# Side-chain substitutions in a minibinder against a molybdopterin synthase sulfur carrier subunit

The site studied on the molybdopterin synthase sulfur carrier subunit, from Bacteria candidate phyla, posed a problem of mixed chemistry. Its strands exposed apolar side chains beside proline-containing loops, with arginines and glutamates close by. A binder had to shield the apolar surface from water while accommodating charges of both signs. All structures and effects on binding reported here were computed, not measured.

Target sequence: MSSAVCGGGRRARVTRVVFLIPSPLRPLAGGRSRLDVEVAKSPLRLGEALDAMWARYPALCDRVLPELGDHRPHVNVFVGPESCRWSGGLATPVPDGAEVAILPAVSGGSR

Starting binder sequence: EENYEGLTIDELIEAFQKRFAAVKELRRSGAGSKELRELTREAFDTFIRVAKKNGLDEDDAYLMFAYLMQ

The predicted pose of the binder on its target:
């Protein structure tokens, strides 16, 4: 924790992100459906937002991070109205106040 | 404006089928990213508003939209 510099550094802005968690994942998020996370970075990318969420809720990492850090994610992630699959993956921009939906990917179904 | 109140979940989904299909077609065809983003935003905003009028809370509406558009 930095205690020395109160708004004096090069960090000008935070980005506020709300993660929406579907029922099957809520036990891993302390039972919450909404996770409010602030990241001291702007502009923010999805990968960085997910890193911040995982730092606060490590249990979600086992269900999300290995797949998003790999080339074959097990979840679908939406930033606002757009799936990250079609907007740049982990490089997707996350604007201040964005809502990010975490969805388990459909597995074993029709290809 | 048509009557969007009192819809079941299935009726809500059916009411938006053409709009969702249009966005997915633009995605598949590789249309310009600005047009895709605009249509997607419009579909999202409209769906959320109508879903809330039919009793879904905003978070559930968002998750449902994401599920249907993935």
């Amino acid at each position: 924790m930095s205690s020395a510099v109160c708004g004096g550094g090069r960090r000008a802005r935070v980005t506020r992100v709300v993660f929406l968690i579907p029922s099957p994942l809520r036990p891993l998020a302390g039972g919450r459906s909404r996770l409010d996370v602030e990241v001291a970075k702007s502009p923010l990318r999805l990968g960085e937002a997910l890193d911040a969420m995982w730092a606060r809720y490590p249990a979600l990492c086992d269900r999300v991070l290995p797949e998003l850090g790999d080339h074959r994610p097990h979840v679908n992630v939406f930033v606002g109205p757009e799936s990250c699959r079609w907007s740049g993956g982990l490089a997707t921009p996350v604007p201040d106040g964005a809502e990010v939906a975490i969805l388990p990917a459909v597995s074993g179904g029709s290809r | 404006e048509e009557n969007y109140e009192g819809l079941t979940i299935d009726e809500l989904i059916e009411a938006f089928q053409k709009r969702f299909a249009a966005v997915k077609e633009l995605r598949r065809s590789g249309a310009g990213s600005k047009e895709l983003r605009e249509l997607t935003r419009e579909a999202f905003d409209t769906f959320i508003r109508v879903a809330k009028k039919n009793g879904l809370d905003e978070d559930d509406a968002y998750l449902m939209f994401a599920y249907l558009m993935q």

The starting design was a 70-residue, three-helix minibinder. Its third helix lay against target Leu20, Phe78, Ala101 and Leu103, its second covered target Pro81, and its first reached target Trp86. Each trial altered the incumbent, the best binder up to that point, and was compared with it.

## Trial 1: Phe44Trp and Leu63His

Tryptophan in place of Phe44, with histidine in place of Leu63, was expected to weaken the complex greatly, and the starting design was kept. Phe44, in helix 2, had rested on target Pro81, and Leu63, in helix 3, on target Leu20 and Pro22. The variant could not be placed reliably on the target. Either the larger ring or a polar group on an apolar patch might have been responsible.

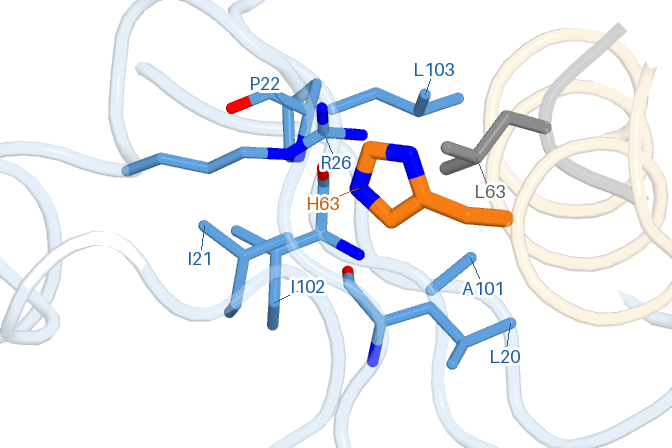
Histidine in place of Leu63, overlaid on the earlier pose near target Leu20, Pro22 and Ala101, with the old side chain gray, the new one orange and target residues blue. Each close-up shows one of several predicted models, with close polar atoms joined by dashes; a bond that most other predictions lack is treated as absent in the text.

## Trial 2: Asp59Glu and Phe65Asn

The predicted effect of glutamate in place of Asp59 and asparagine in place of Phe65, both in helix 3, was to weaken binding, and neither was retained. Asp59 had formed a salt bridge with target Arg34 and touched target Leu20, while Phe65 had covered target Pro81. No dependable binding geometry emerged. Glutamate preserved the charge but lengthened its reach, and asparagine removed an apolar ring; their effects could not be separated.

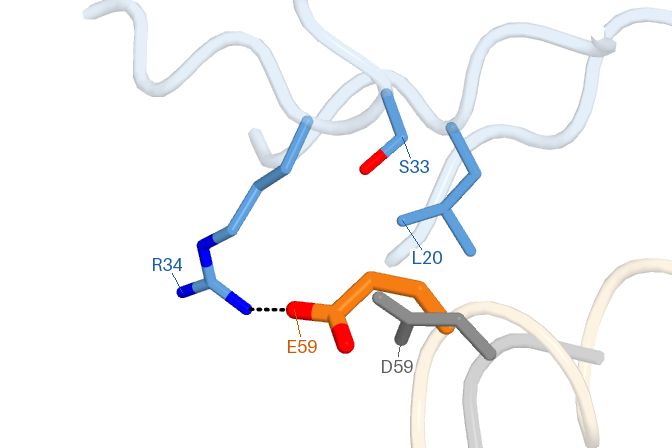
Glutamate in place of Asp59, near target Leu20 and Arg34.

## Trial 3: Thr40Ser and Phe44Val

With serine in place of Thr40 and valine in place of Phe44, the binder was predicted to hold the target far more loosely, and the pair was discarded. Both original helix 2 residues had contacted target Pro81. The variant's placement was uncertain, but shrinking both side chains plausibly left the proline poorly covered.

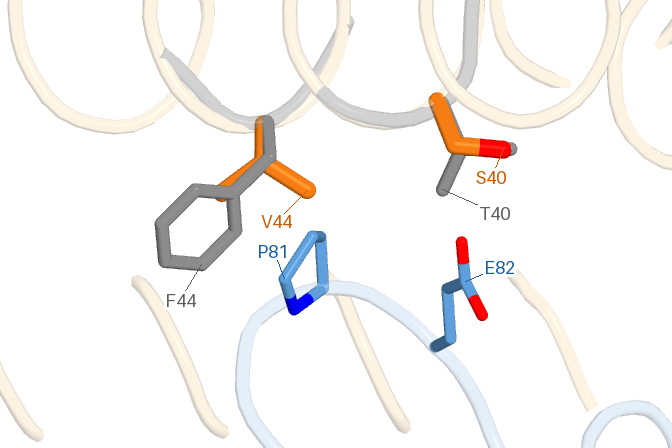
Serine and valine in place of Thr40 and Phe44, overlaid on the earlier pose near target Pro81 and Glu82.

## Trial 4: Glu58Arg

Arginine in place of Glu58 was predicted to enhance binding, and this variant became the incumbent. The glutamate, in helix 3, had made no persistent contact with the target. The arginine formed a salt bridge with target Glu99, an acid that also lay near binder Asp59. This pairing apparently outweighed the arginine's proximity to the like charge of target Arg34.

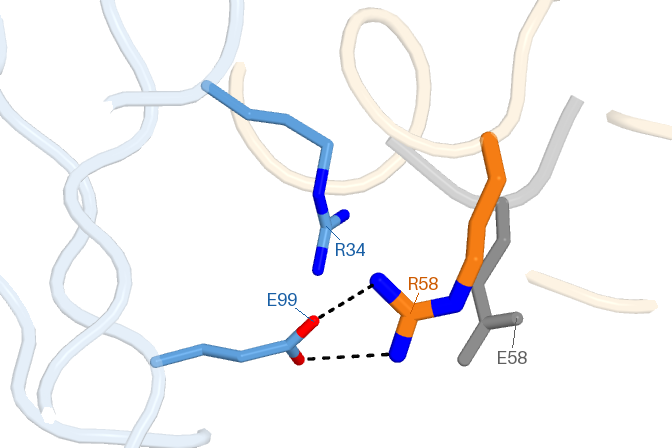
Arginine in place of Glu58, with target Arg34 and Glu99.

## Trial 5: Arg27Val and Tyr62Phe

The computed change in binding for valine in place of Arg27 and phenylalanine in place of Tyr62 was a decrease, so the incumbent stood. Val27, in helix 1, still touched target Trp86. Phe62, in helix 3, kept the tyrosine's contacts with target Leu20, Gly80, Glu99 and Ala101, but lacked its hydrogen bonds to the backbone of Gly80 and Glu99. Keeping the ring without its hydroxyl may have been costly, although the loss of the arginine could equally have mattered.

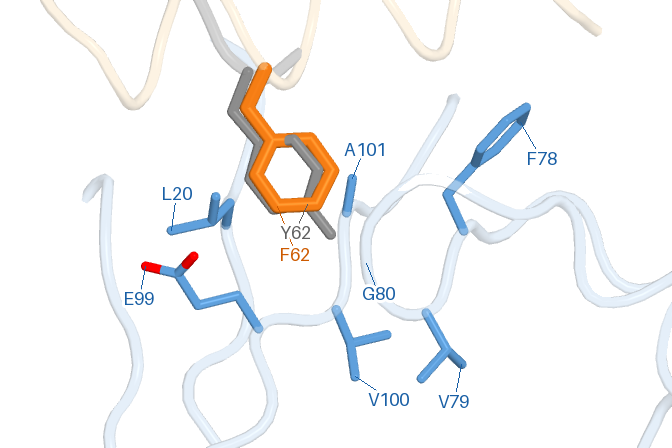
Phenylalanine in place of Tyr62, near target Leu20, Gly80, Glu99 and Ala101.

## Trial 6: Tyr67Gln

Glutamine in place of Tyr67 severely compromised predicted affinity and was set aside. The tyrosine, in helix 3, had only grazed target Leu103, yet the variant had no well-defined position on the target. So marginal a contact did not explain the size of the loss.

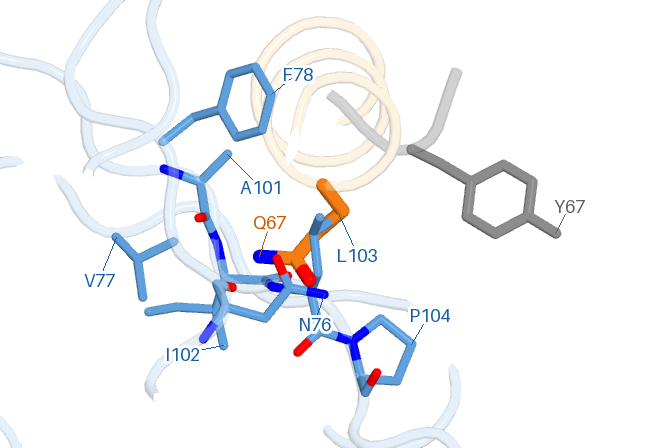
Glutamine in place of Tyr67, overlaid on the earlier pose near target Phe78 and Leu103.

## Trial 7: Tyr62Ile and Tyr67Gln

Isoleucine in place of Tyr62, together with glutamine in place of Tyr67, was expected to strengthen the complex, and both were carried forward. Ile62 kept contact with target Leu20 and Glu99 but gave up Gly80, Ala101 and the backbone hydrogen bonds. Gln67 only brushed target Leu103. Elsewhere, binder Arg27 gained a salt bridge with target Glu82, binder Phe44 reached target Gly80, and binder Phe65 met target Phe78.

Because glutamine alone had fared badly, the isoleucine evidently made the difference in this background, perhaps because its smaller side chain let the helices settle differently. Whether it would have helped alongside Tyr67 was not tested.

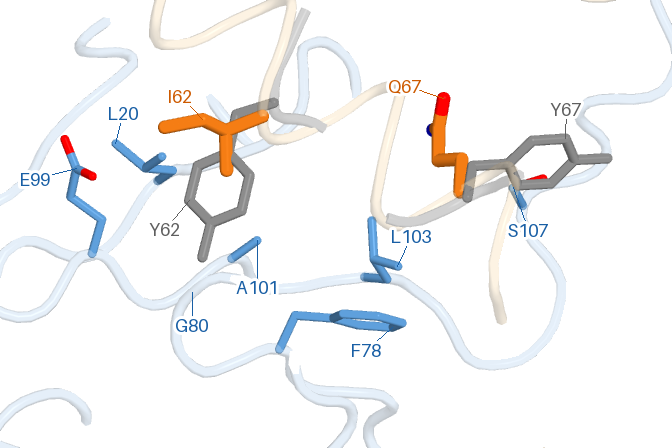
Isoleucine and glutamine in place of Tyr62 and Tyr67, near target Leu20, Glu99 and Leu103.

## Trial 8: Arg37Ala and Phe65Asp

What alanine in place of Arg37 and aspartate in place of Phe65 did to modelled binding was to weaken it sharply, and both were dropped. Arg37, in helix 2, had lightly touched target Glu82, and Phe65 had lain against target Phe78 and Pro81. No trustworthy pose was obtained. A carboxylate would suit that apolar surface poorly, but removing the arginine might also have sufficed.

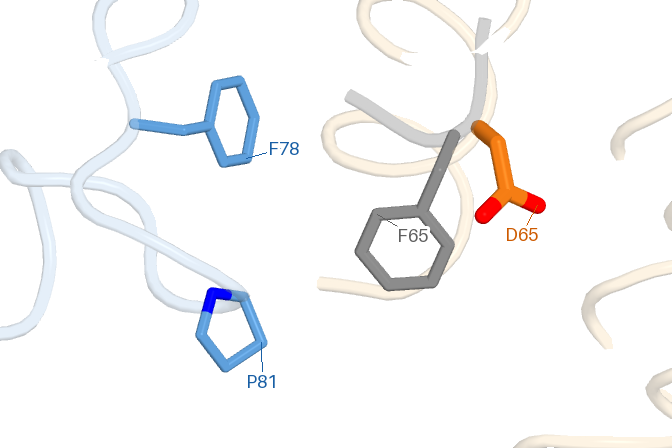
Aspartate in place of Phe65, near target Phe78 and Pro81.

## Trial 9: Arg27Ala and Met69Phe

Once alanine stood in place of Arg27 and phenylalanine in place of Met69, the binder was predicted to bind more loosely, and the incumbent was kept. Ala27 still touched target Trp86 but could not pair with target Glu82, which bridged to binder Arg37 instead. Phe69, late in helix 3, contacted target Phe78 and Trp86 as the methionine had. Binder Leu36 and Thr40 gained interactions with Trp86, while Thr40 and Phe65 left target Pro81 and binder Gln70 lost its hydrogen bond to target Asn76. The exchange appeared unfavorable, though neither substitution was isolated.

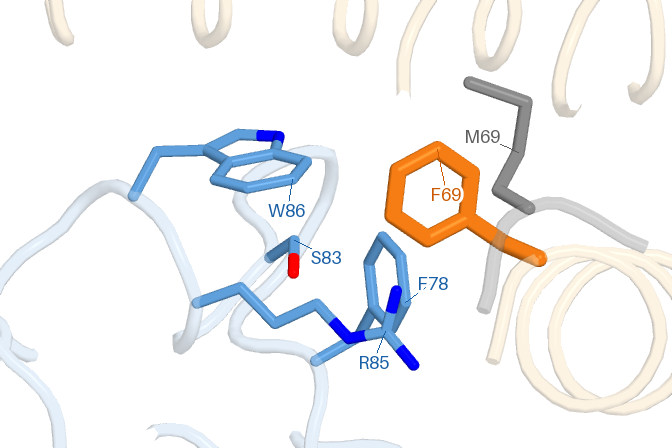
Phenylalanine in place of Met69, near target Phe78, Arg85 and Trp86.

## Trial 10: Thr40Tyr

Tyrosine in place of Thr40 was predicted to reduce binding greatly and was not adopted. The threonine had sat against target Pro81, whereas the tyrosine lay against target Glu82. That glutamate switched its salt bridge from binder Arg27 to Arg37, and binder Phe65 parted from target Phe78. The ring was probably a poor fit for the space beside the proline.

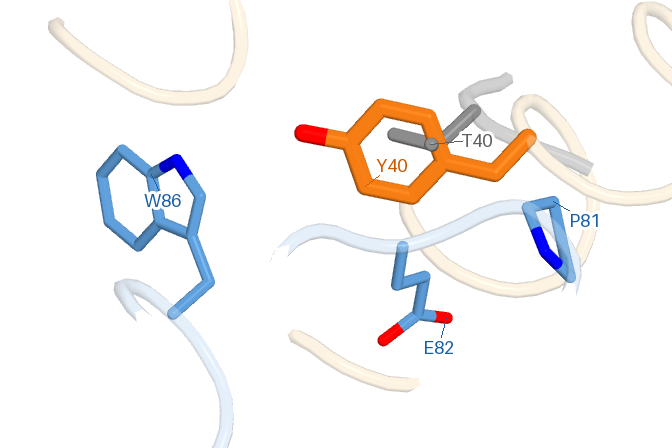
Tyrosine in place of Thr40, near target Pro81, Glu82 and Trp86.

## Trial 11: Arg28Pro and Phe65Leu

A large decrease in binding was computed for proline in place of Arg28 with leucine in place of Phe65, and the pair was rejected. Position 28, in helix 1, lost its contact with target Trp86, and Leu65 kept target Phe78 but not Pro81. The binder shifted: its Phe44 and Ile62 met Phe78, its Arg27 left Glu82 and Trp86, and its Thr40 left Pro81. Proline, which cannot donate a backbone hydrogen bond, may have distorted the helix, although the leucine could have contributed.

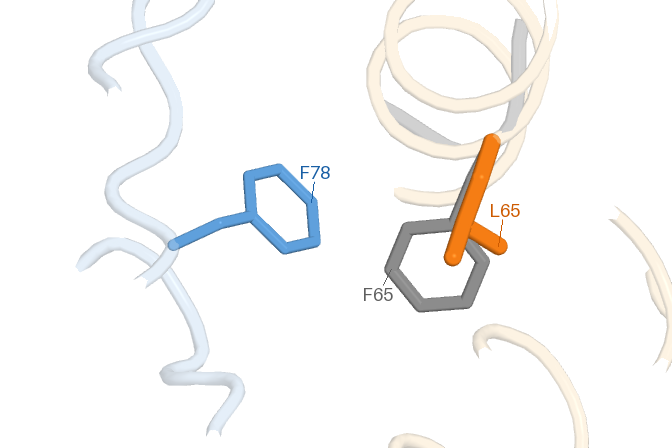
Leucine in place of Phe65, near target Phe78, with the old binder overlaid on the new pose.

## Trial 12: Thr40Met

Methionine in place of Thr40 compromised predicted affinity, leaving the incumbent unchanged. Although longer, it made only glancing contact with target Pro81, and binder Phe65 again lost target Phe78. A flexible chain seemed to fit the proline less well than the compact, branched threonine.

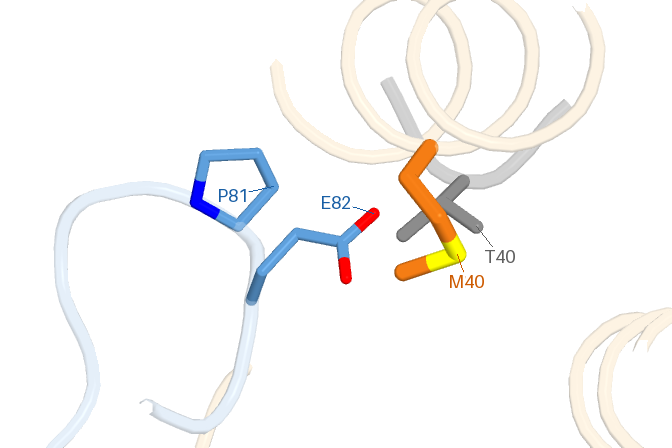
Methionine in place of Thr40, near target Pro81 and Glu82.

## Trial 13: Leu36Ala

Alanine in place of Leu36 was expected to strengthen the complex, and the variant became the incumbent. Neither side chain at this helix 2 position contacted the target consistently. Binder Phe65 lost target Phe78, and binder Met69 lost target Trp86, so the contacts did not account for the gain. An indirect effect on the arrangement of the helices was possible.

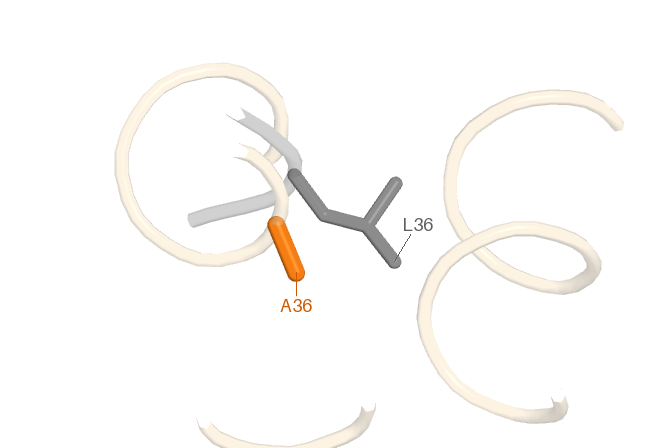
Alanine in place of Leu36, with no target residue near enough to be drawn.

## Trial 14: Asn54Leu and Asp60Glu

The predicted effect of leucine in place of Asn54 and glutamate in place of Asp60 was to weaken binding, and neither was kept. Position 54, in helix 2, stayed clear of the target, and Glu60, in helix 3, preserved the aspartate's salt bridge with target Arg26. Binder Gln70 gained target Phe78, but binder Phe44 lost target Gly80 and binder Leu63 lost target Ala101. Either substitution might have loosened this packing.

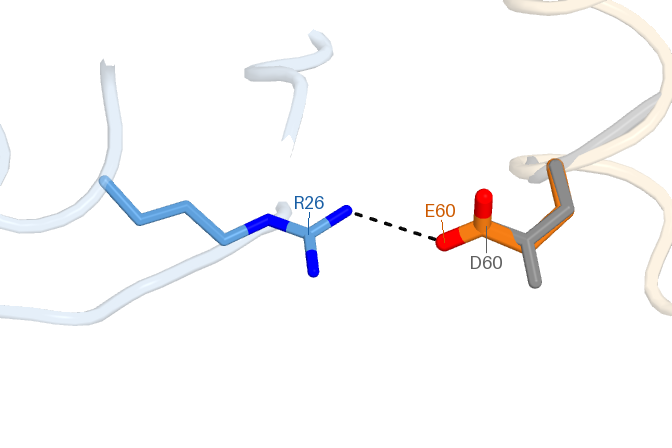
Glutamate in place of Asp60, with target Arg26.

## Trial 15: Ala15Leu and Phe44Tyr

With leucine in place of Ala15 and tyrosine in place of Phe44, the binder was predicted to bind about as before, and the incumbent was retained. Position 15, in helix 1, had no lasting target contact in either form. Tyr44 covered target Gly80 and Pro81 as the phenylalanine had, and binder Phe65 regained target Phe78 without evident benefit.

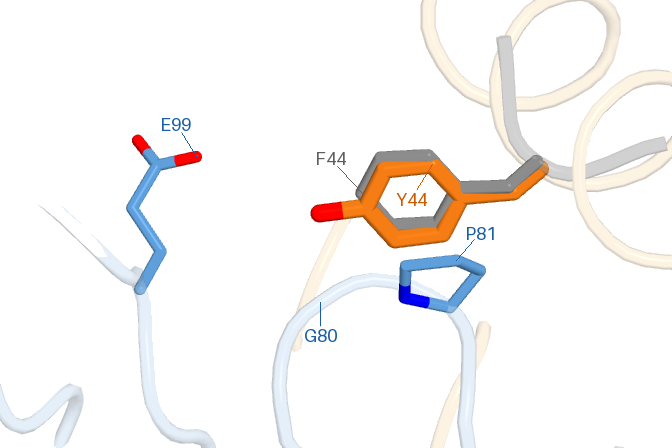
Tyrosine in place of Phe44, near target Gly80, Pro81 and Glu99.

## Trial 16: Phe44Tyr

Tyrosine in place of Phe44, taken alone, was predicted to do essentially nothing to binding and was not carried forward. The contacts with target Gly80 and Pro81 persisted, suggesting that the shared ring did the work and the hydroxyl was merely tolerated. By comparison, Leu15 had also had little effect in the preceding trial.

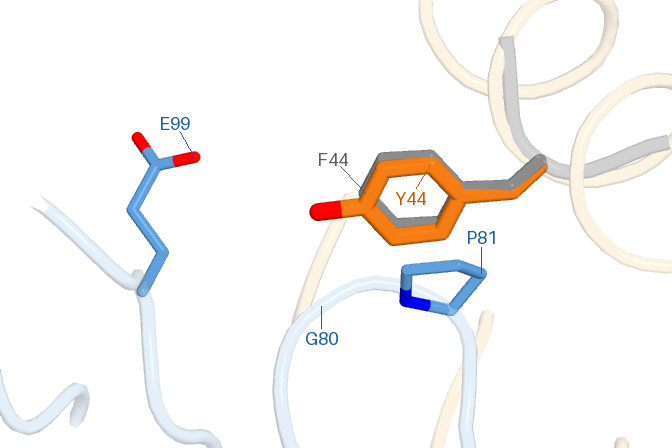
Tyrosine in place of Phe44 as a single substitution, near target Gly80, Pro81 and Glu99.

## Trial 17: Arg37Asn and Phe65Trp

The computed change for asparagine in place of Arg37 with tryptophan in place of Phe65 was a steep decrease in binding, and the incumbent stood. Asn37, like the arginine, only skimmed target Glu82. Trp65 stayed on target Pro81 and added a hydrogen bond to its backbone. These contacts offered no explanation for the loss.

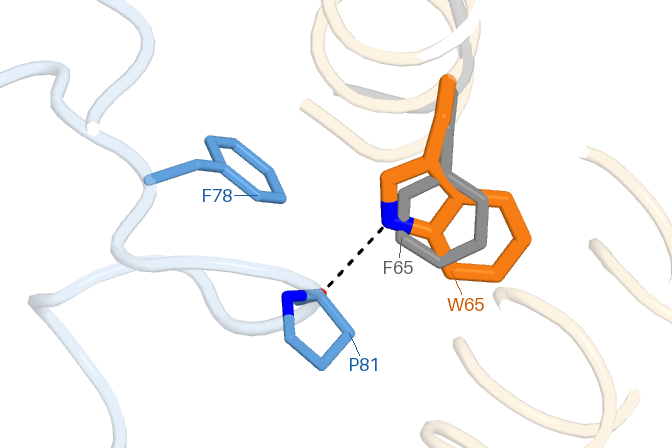
Tryptophan in place of Phe65, near target Phe78 and Pro81.

## Trial 18: Thr40Ala

Alanine in place of Thr40 lowered predicted affinity and was discarded. It made only faint contact with target Pro81 and Glu82. Binder Leu63 lost target Ala101, while binder Gln70 gained target Phe78 and binder Asp59 moved away from target Glu99. Since both smaller and larger residues had fared worse, threonine probably matched the proline's surface in shape.

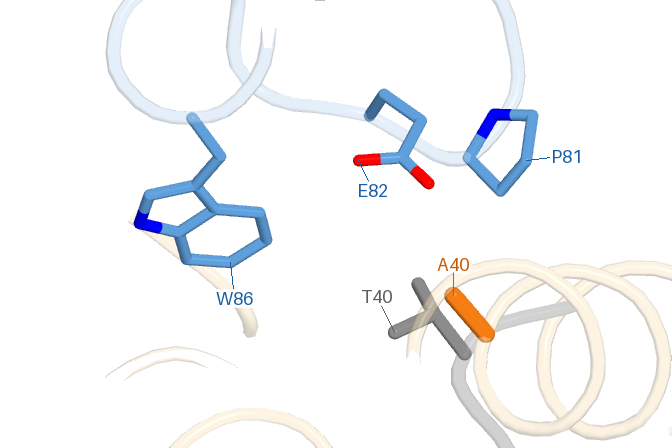
Alanine in place of Thr40, near target Pro81, Glu82 and Trp86.

## Trial 19: Arg37Asn

Asparagine in place of Arg37, on its own, was expected to weaken the complex greatly and was rejected. The slight contact with target Glu82 remained, and binder Gln70 gained target Phe78, so direct contacts did not explain the result. Longer-range attraction to the glutamate, or arginine's greater preference for helices, may have mattered. This substitution sufficed for a loss like that of trial 17, which therefore could not be blamed on Trp65.

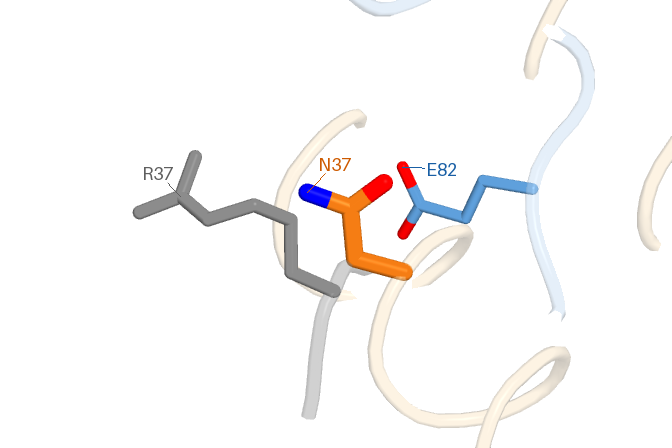
Asparagine in place of Arg37, near target Glu82.

## The resulting design

The best design overall was that of trial 13, with alanine in place of Leu36, arginine in place of Glu58, isoleucine in place of Tyr62 and glutamine in place of Tyr67. It was predicted to bind far better than the starting design, with a confidently modelled interface.

Final binder sequence: EENYEGLTIDELIEAFQKRFAAVKELRRSGAGSKEARELTREAFDTFIRVAKKNGLDRDDAILMFAQLMQ

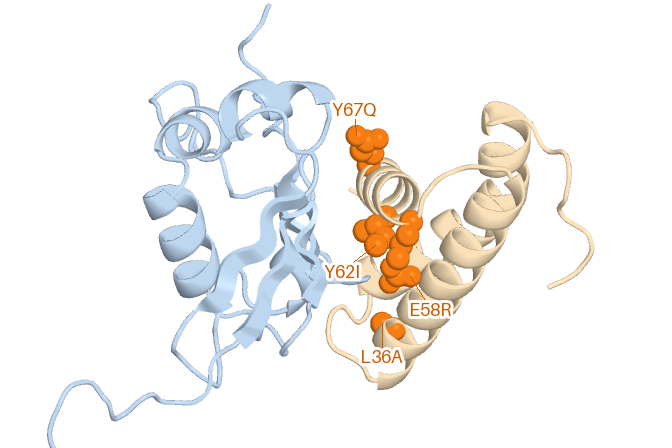
The final complex, with the target pale blue, the binder pale orange and the side chains that differ from the start as orange spheres.

## What the predictions favored at this site

The predictions favored an apolar face on helix 3, with Ile62 and Leu63 over target Leu20, and Ala66 and Met69 over target Phe78. Isoleucine at 62 and glutamine at 67 were supported only as a pair. Target Pro81 was enclosed by binder Thr40, Arg41, Phe44 and Phe65. Position 40 was best served by threonine, and position 44 accepted phenylalanine or tyrosine. Every replacement of Phe65 fared worse, although none was tested alone.

Around this core, the favored design matched charges: binder Arg27 with target Glu82, Arg58 with target Glu99, Asp59 with target Arg34, and Asp60 with target Arg26. Binder Gln70 added a hydrogen bond to target Asn76. Of these, only Arg58 was tested singly. Arginine at 37 and alanine at 36 were also preferred, despite little or no direct contact.

The predictions argued against resizing Thr40, removing Arg37, or introducing Gln67 while Tyr62 remained. On the weaker evidence of paired substitutions, they also disfavored polar residues at 63 and 65, proline at 28, shortening Arg27, and lengthening the aspartates at 59 and 60.